The target is a GRAM domain-containing protein from archaea. The site considered here is a face of beta strands with an adjoining loop, and the binder is a nanobody of 122 residues.

Target sequence: MKRVLPKGERLIMESWCKYIGGHSKLKERASGFLLLTNKRIVFESLVGAPFSKRPEVTMDIPLYAVKEMKLLEPGFIRKSVLTIVYVSPKESSKEEPSFLVKDYEGWVNALNKIKLGGISLV

Starting nanobody: QVQLQESGGGLVQAGGSLRLSCAASGNLSGLVDMGWYRQAPGKERELVAGIDDDGSTDYADSVKGRFTISRDNAKNTVYLQMNSLKPEDTAVYYCAVELFRRGRGFTPIIYWGQGTQVTVSS

Computed backbone of the complex, before any changes:
Amino acid sequence: MKRVLPKGERLIMESWCKYIGGHSKLKERASGFLLLTNKRIVFESLVGAPFSKRPEVTMDIPLYAVKEMKLLEPGFIRKSVLTIVYVSPKESSKEEPSFLVKDYEGWVNALNKIKLGGISLV
Amino acid sequence: QVQLQESGGGLVQAGGSLRLSCAASGNLSGLVDMGWYRQAPGKERELVAGIDDDGSTDYADSVKGRFTISRDNAKNTVYLQMNSLKPEDTAVYYCAVELFRRGRGFTPIIYWGQGTQVTVSS
């Protein structure tokens, strides 16, 4: 199945990742794809039984709702961590989901392509 | 590419046990599912057991309670403990791994082992 974006929306970055917590309604870890477009950040979680998995959008964060993005440098063993601090437009809740990502430099470059206040490279 | 090294098959009497192992190596980016399929003469290949990277499992009804799948993520190795074996379990057992790659959306890529014969005599 191929990904289709609305007109005027373009994919800036797509990364395999593991969600490791920080969202009030999503308690379990999950593997999937984290997408950054010029309009939003989307997490497509892989759900289902082994060998029967399918993608499900479990987070869809418009960029205007993002308050801060924190990108932690990798250590010798430790992977990069991307944390997205946002206020859910629908529920007015502050959320801070965190994701393990491998491509630190790719994420630095991608974040530089969008105008967001509160980007922290730690 | 991905390489799979299977071991542990053989001939066993009904009621006996065998343990299959499969180690994955190569480009394992996006590896989610590992498991075992089997194919008996004249029959289609069927899923026996699968396990994902968070430890969730799925079993064919015919093996539930007798077979146990486990996984060592640090070694990228999957194991199948087969107890209380029956002549009906006689088949070639294939290690399988399912990867999800960046840029391909959610289309999985499945790699197969060469297969190992399990023969259960009466």

Residues are numbered sequentially along each chain, not by an antibody scheme. The target's strands present hydrophobic W16, F33 and L46 alongside charged E14, K18 and E44, while its loop carries P50, F51 and K53. All structures and outcomes below are computed, from an assessment of the modelled interface, and none is measured. Each trial mutates the parent, meaning the best design so far.

## Trial 1: G50W

Binder G50, in CDR2, lies at the edge of contact with target P50 and F51. With tryptophan here, the nanobody is predicted to bind much more weakly, and the parent is kept. The variant has no reliable placement on the target, probably because a bulky ring takes space that the target's loop needs.

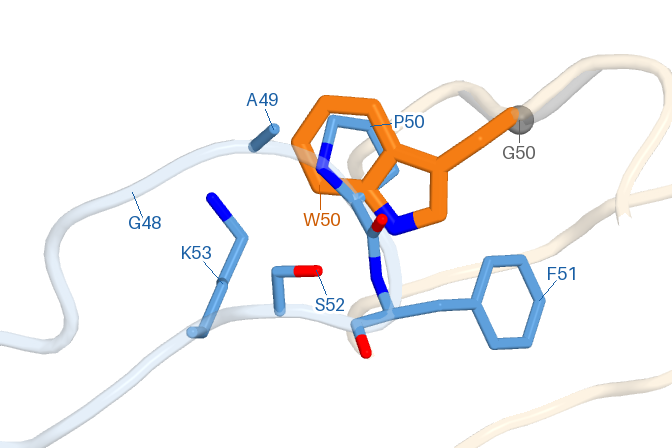
G50W laid onto the parent's pose, with the old residue in gray, the new one in orange and target residues G48 to K53 in blue. Here and below, any dashes link polar atoms that lie close in one sampled model; the text goes by what most predictions agree on, which may be fewer bonds.

## Trial 2: F100L

In CDR3, binder F100 rests against target W16, F33 and L46. The leucine variant is predicted to bind more weakly and is set aside. Its position on the target is uncertain, but a smaller, branched side chain may cover this hydrophobic patch less well than a ring.

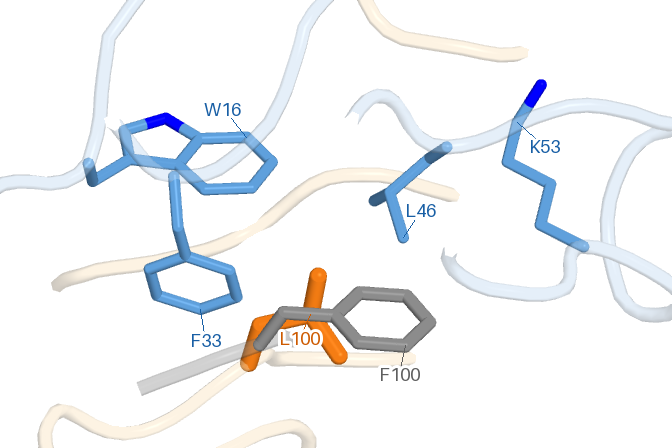
F100L beside target W16, F33, L46 and K53.

## Trial 3: E98M

Binder E98, also in CDR3, lies against target F51. With methionine, the design is predicted to bind more tightly and becomes the parent. M98 still meets F51, and binder I110 now joins it there. A flexible, nonpolar side chain probably suits the phenyl ring better than a carboxylate, which is costly to shield from water.

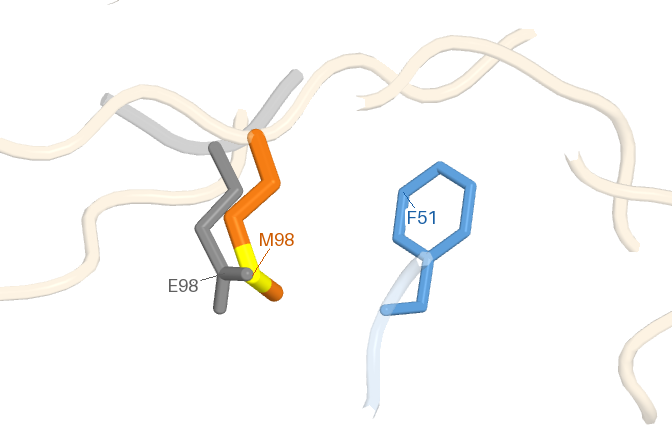
E98M beside target F51.

## Trial 4: F100Y

In this parent, binder F100 contacts target W16 and L46, and tyrosine adds a hydroxyl to its ring. The variant is predicted to bind more tightly, so the mutation is carried forward.

Y100 touches target L46 and K53 and hydrogen-bonds to the backbone of target F51. Binder L31 settles against target W16, S31 and G32, while binder V32 leaves target W16 and K53, and binder D53 loses its salt bridge to target K18. The gain may come from the new hydrogen bond, the rearranged CDR1 contacts, or both.

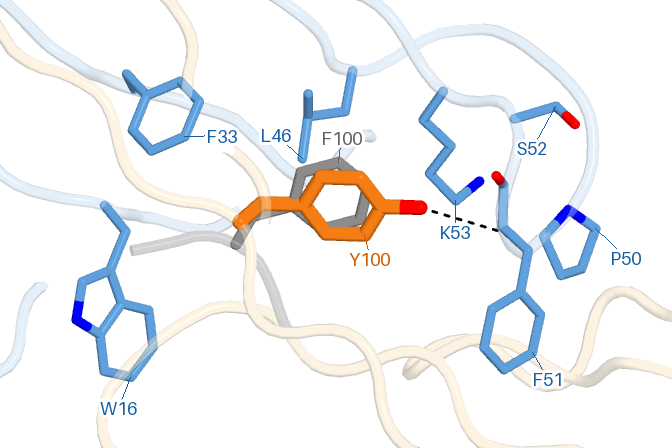
F100Y among target W16, F33, L46 and loop residues P50 to K53.

## Trial 5: S56I

Binder S56, in CDR2, only grazes target P50. The isoleucine variant is predicted to bind about as tightly as the parent, which stays. I56 makes no more of that contact, so its added hydrophobic surface seems to go unused. Elsewhere, binder F106 loses contact with target M1.

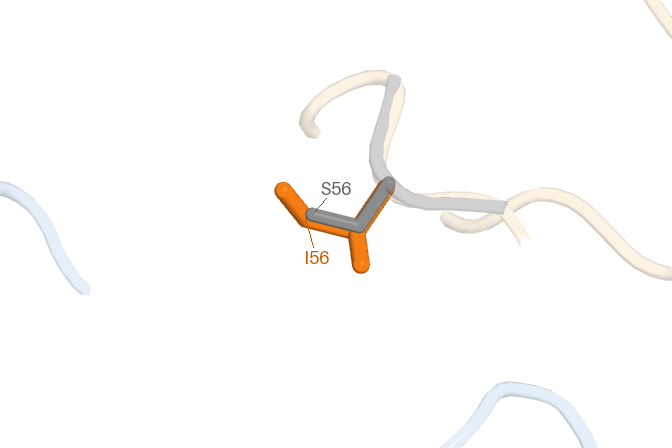
S56I, with no target residue near enough to be drawn.

## Trial 6: I110P

Binder I110, in CDR3, is among the side chains around target F51. Proline leaves predicted binding essentially unchanged and is not adopted. P110 has no consistent contact with the target, which suggests that the isoleucine contact contributes little.

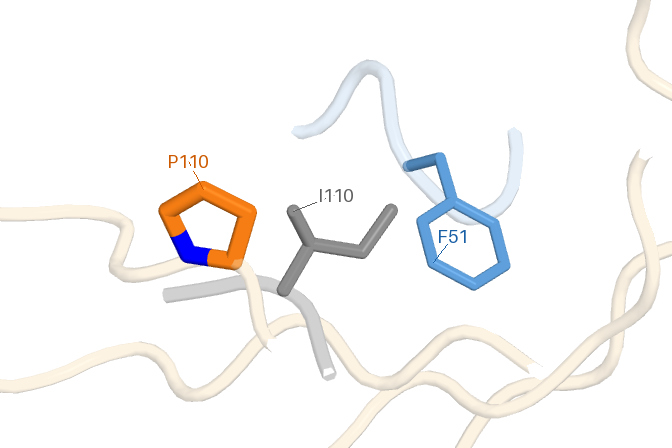
I110P near target F51.

## Trial 7: S56A

This mutation removes the hydroxyl from binder S56, still on the fringe of target P50. Predicted binding is about the same, and serine is retained. Alanine also just brushes P50, so the position appears too peripheral for side-chain size to matter much.

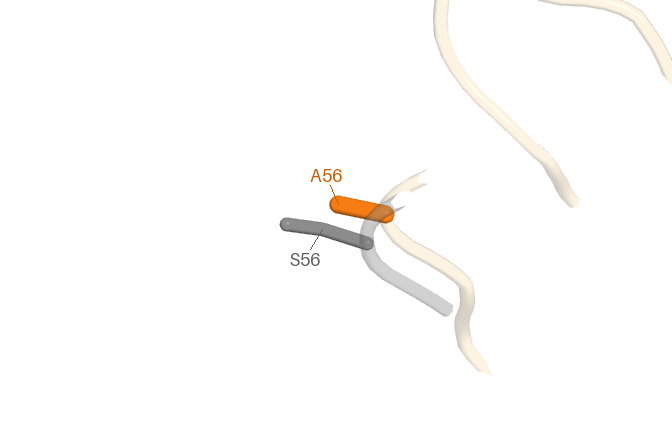
S56A, with no target residue within drawing distance.

## Trial 8: Y100L

Binder Y100 contacts target L46 and K53 and hydrogen-bonds to the target's F51 backbone. With leucine, the nanobody is predicted to bind much more weakly, so tyrosine stays.

L100 lies against target W16, F33 and L46 but has no hydroxyl to offer. Binder L31 loses target W16, S31 and G32, while binder V32 picks up target W16, L46 and K53. Hydrophobic contact alone apparently cannot replace the aromatic ring and the arrangement that accompanies tyrosine.

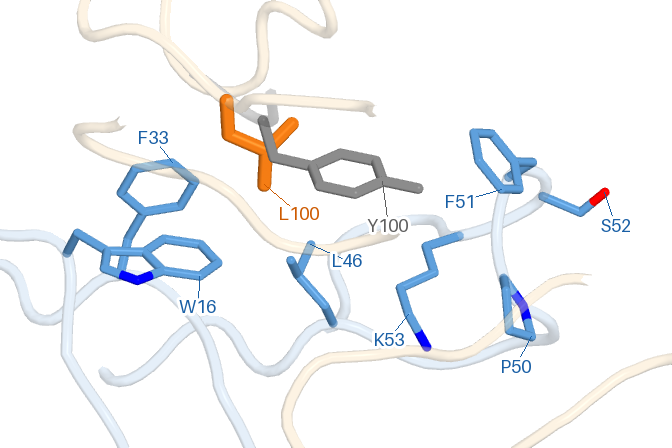
Y100L among target W16, F33, L46 and loop residues P50 to K53.

## Trial 9: L31P

Binder L31, in CDR1, spreads across target W16, S31, G32, F33 and L46. The proline variant is predicted to bind about as well, and the parent is unchanged. P31 keeps all these partners except G32, although binder D54 loses its hydrogen bond to target S31 and binder F106 leaves target F33. Proline's nonpolar ring seems an adequate substitute here.

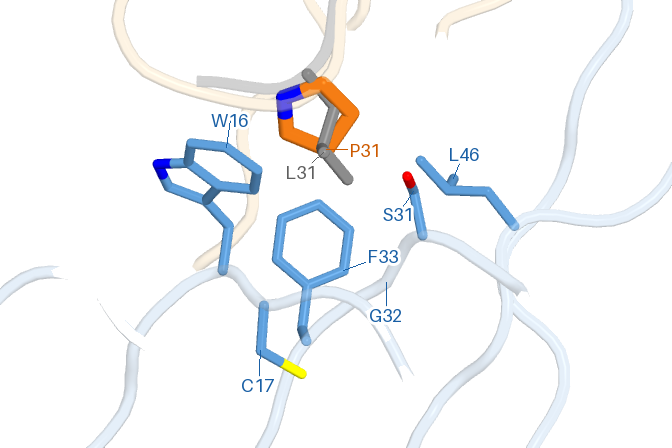
L31P facing target W16, C17, S31, G32, F33 and L46.

## Trial 10: S29D

Binder S29, in CDR1, makes only glancing contact with target W16. Aspartate gives a design that is predicted to bind more tightly, and it becomes the parent. D29 hydrogen-bonds to W16, and binder D53 regains its salt bridge to target K18. The carboxylate probably accepts a bond from the indole NH, and its charge may also suit nearby target K102.

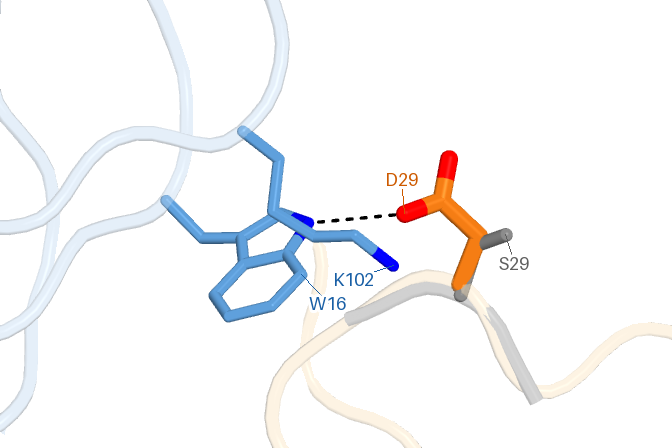
S29D beside target W16 and K102.

## Trial 11: D54Y

In CDR2, binder D54 forms a salt bridge with target K18 and a hydrogen bond with target S31. The tyrosine variant is predicted to bind more weakly and is dropped.

Y54 instead leans on target R29, A30 and S31. Binder D53 takes over the bond to S31 and binder V32 gains contacts, but binder D29 and L31 lose their hold on target W16. The new packing probably fails to repay the lost charge pair and the disturbance to CDR1.

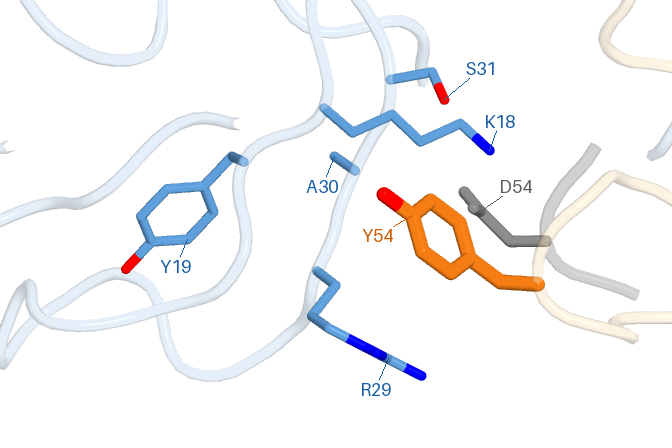
D54Y near target K18, Y19, R29, A30 and S31.

## Trial 12: D33E

Binder D33, in CDR1, fits against target P50, F51 and K53 and hydrogen-bonds to the F51 backbone. Glutamate lengthens it by one methylene. The variant is predicted to bind much more weakly, and aspartate is kept.

E33 preserves those contacts and even adds a salt bridge to K53, so its own contacts do not explain the result. Despite some gains elsewhere, binder D29 and Y100 lose their hydrogen bonds and binder L31 leaves target L46. The extra length may push the surrounding interface out of register.

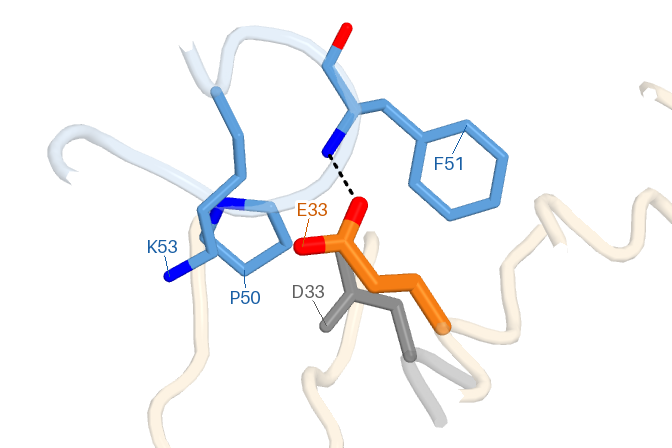
D33E against target P50, F51 and K53.

## Trial 13: G50D

Binder G50 still scarcely meets target P50 and F51. With aspartate, the design is predicted to bind much more weakly, so glycine remains. No dependable model of the complex emerges. Since tryptophan and aspartate differ so much, lack of room is the likeliest shared cause, and burying a charge may add to the cost.

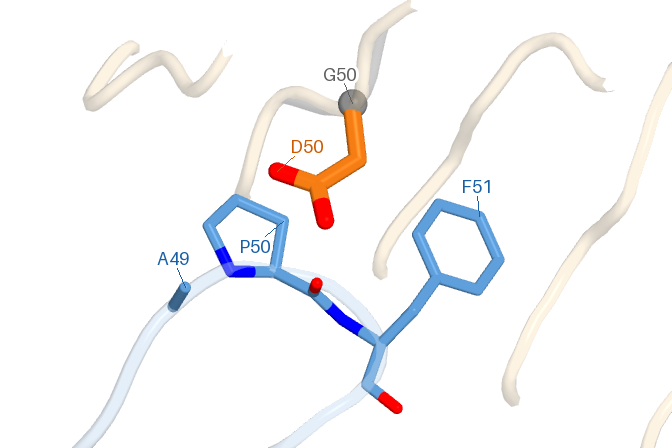
G50D laid onto the parent's pose, next to target A49, P50 and F51.

## Trial 14: Y100P

Proline replaces binder Y100, which touches target L46 and K53 and bonds to the target's F51 backbone. The nanobody is predicted to bind more weakly, and the parent stands.

P100 contacts target W16 and F33. Binder V32 returns to target W16 and K53, while binder D29 and L31 lose their interactions with W16. As with leucine, removing tyrosine seems to unsettle CDR1 as well, though the contacts do not explain why proline costs less.

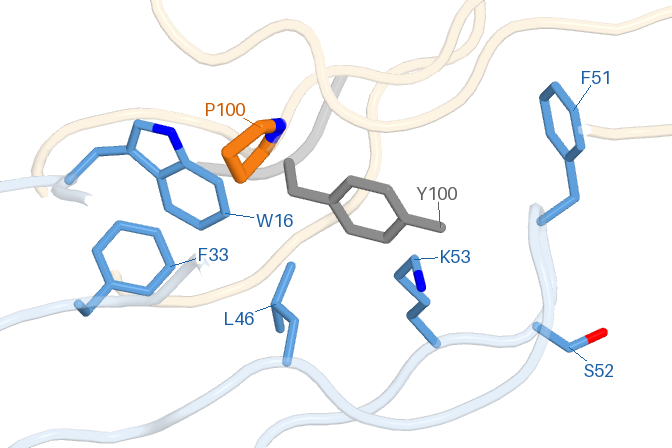
Y100P among target W16, F33, L46, F51, S52 and K53.

## Trial 15: F106H

Binder F106, in CDR3, rests on target F33, L46, R54 and P55 and shares a backbone hydrogen bond with target M1. The histidine variant is predicted to bind more tightly and becomes the parent.

H106 only skims target M1, R3 and E14. Binder R104, however, now lies against target E44 and P55 and bonds to E44 through its own backbone. Binder R102 loses contact with target F33 but also escapes the like charge of target R3, and binder Y100 loses its hydrogen bond. The benefit probably comes from a rearranged CDR3 more than from histidine's own contacts.

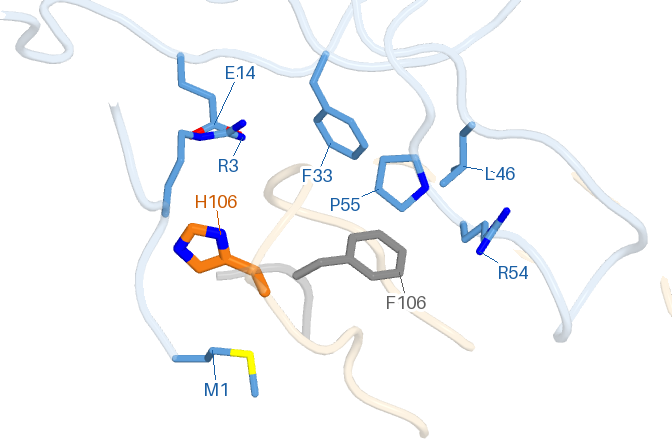
F106H with target M1, R3, E14, F33, L46, R54 and P55.

## What this target wants from a binder

The best design is S29D+E98M+F100Y+F106H, which is predicted to bind much more tightly than the starting nanobody and has a confidently modelled interface.

Final sequence: QVQLQESGGGLVQAGGSLRLSCAASGNLDGLVDMGWYRQAPGKERELVAGIDDDGSTDYADSVKGRFTISRDNAKNTVYLQMNSLKPEDTAVYYCAVMLYRRGRGHTPIIYWGQGTQVTVSS

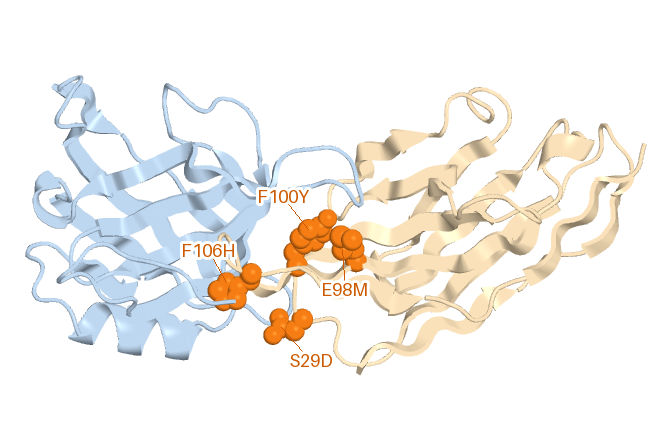
The final complex, with the target in pale blue, the binder in pale orange and the mutated side chains as orange spheres.

The predictions favor a largely nonpolar pocket for target F51, formed by binder Y37, L47, A96 and M98. Beside it, they favor glycine at binder position 50 and the short aspartate at 33, which bonds to the target loop's backbone.

At binder position 100 they favor an aromatic ring, with tyrosine the best of those tried. Y100 spans target L46 and K53, while a nonpolar residue at binder position 31, leucine or proline, covers target W16. Acidic side chains suit the surrounding lysines: in the final model, binder D29, D52 and D54 pair with target K102, K53 and K18 respectively, and D29 also bonds to W16. Histidine is preferred to phenylalanine at binder position 106, where the change accompanies new contacts by binder R104.

The changes to avoid, by these predictions, are a bulky or charged side chain at binder position 50, a longer acid at 33, leucine or proline at 100, and tyrosine in place of the charge at 54. Binder positions 56 and 110 tolerate the substitutions tried but gain nothing from them.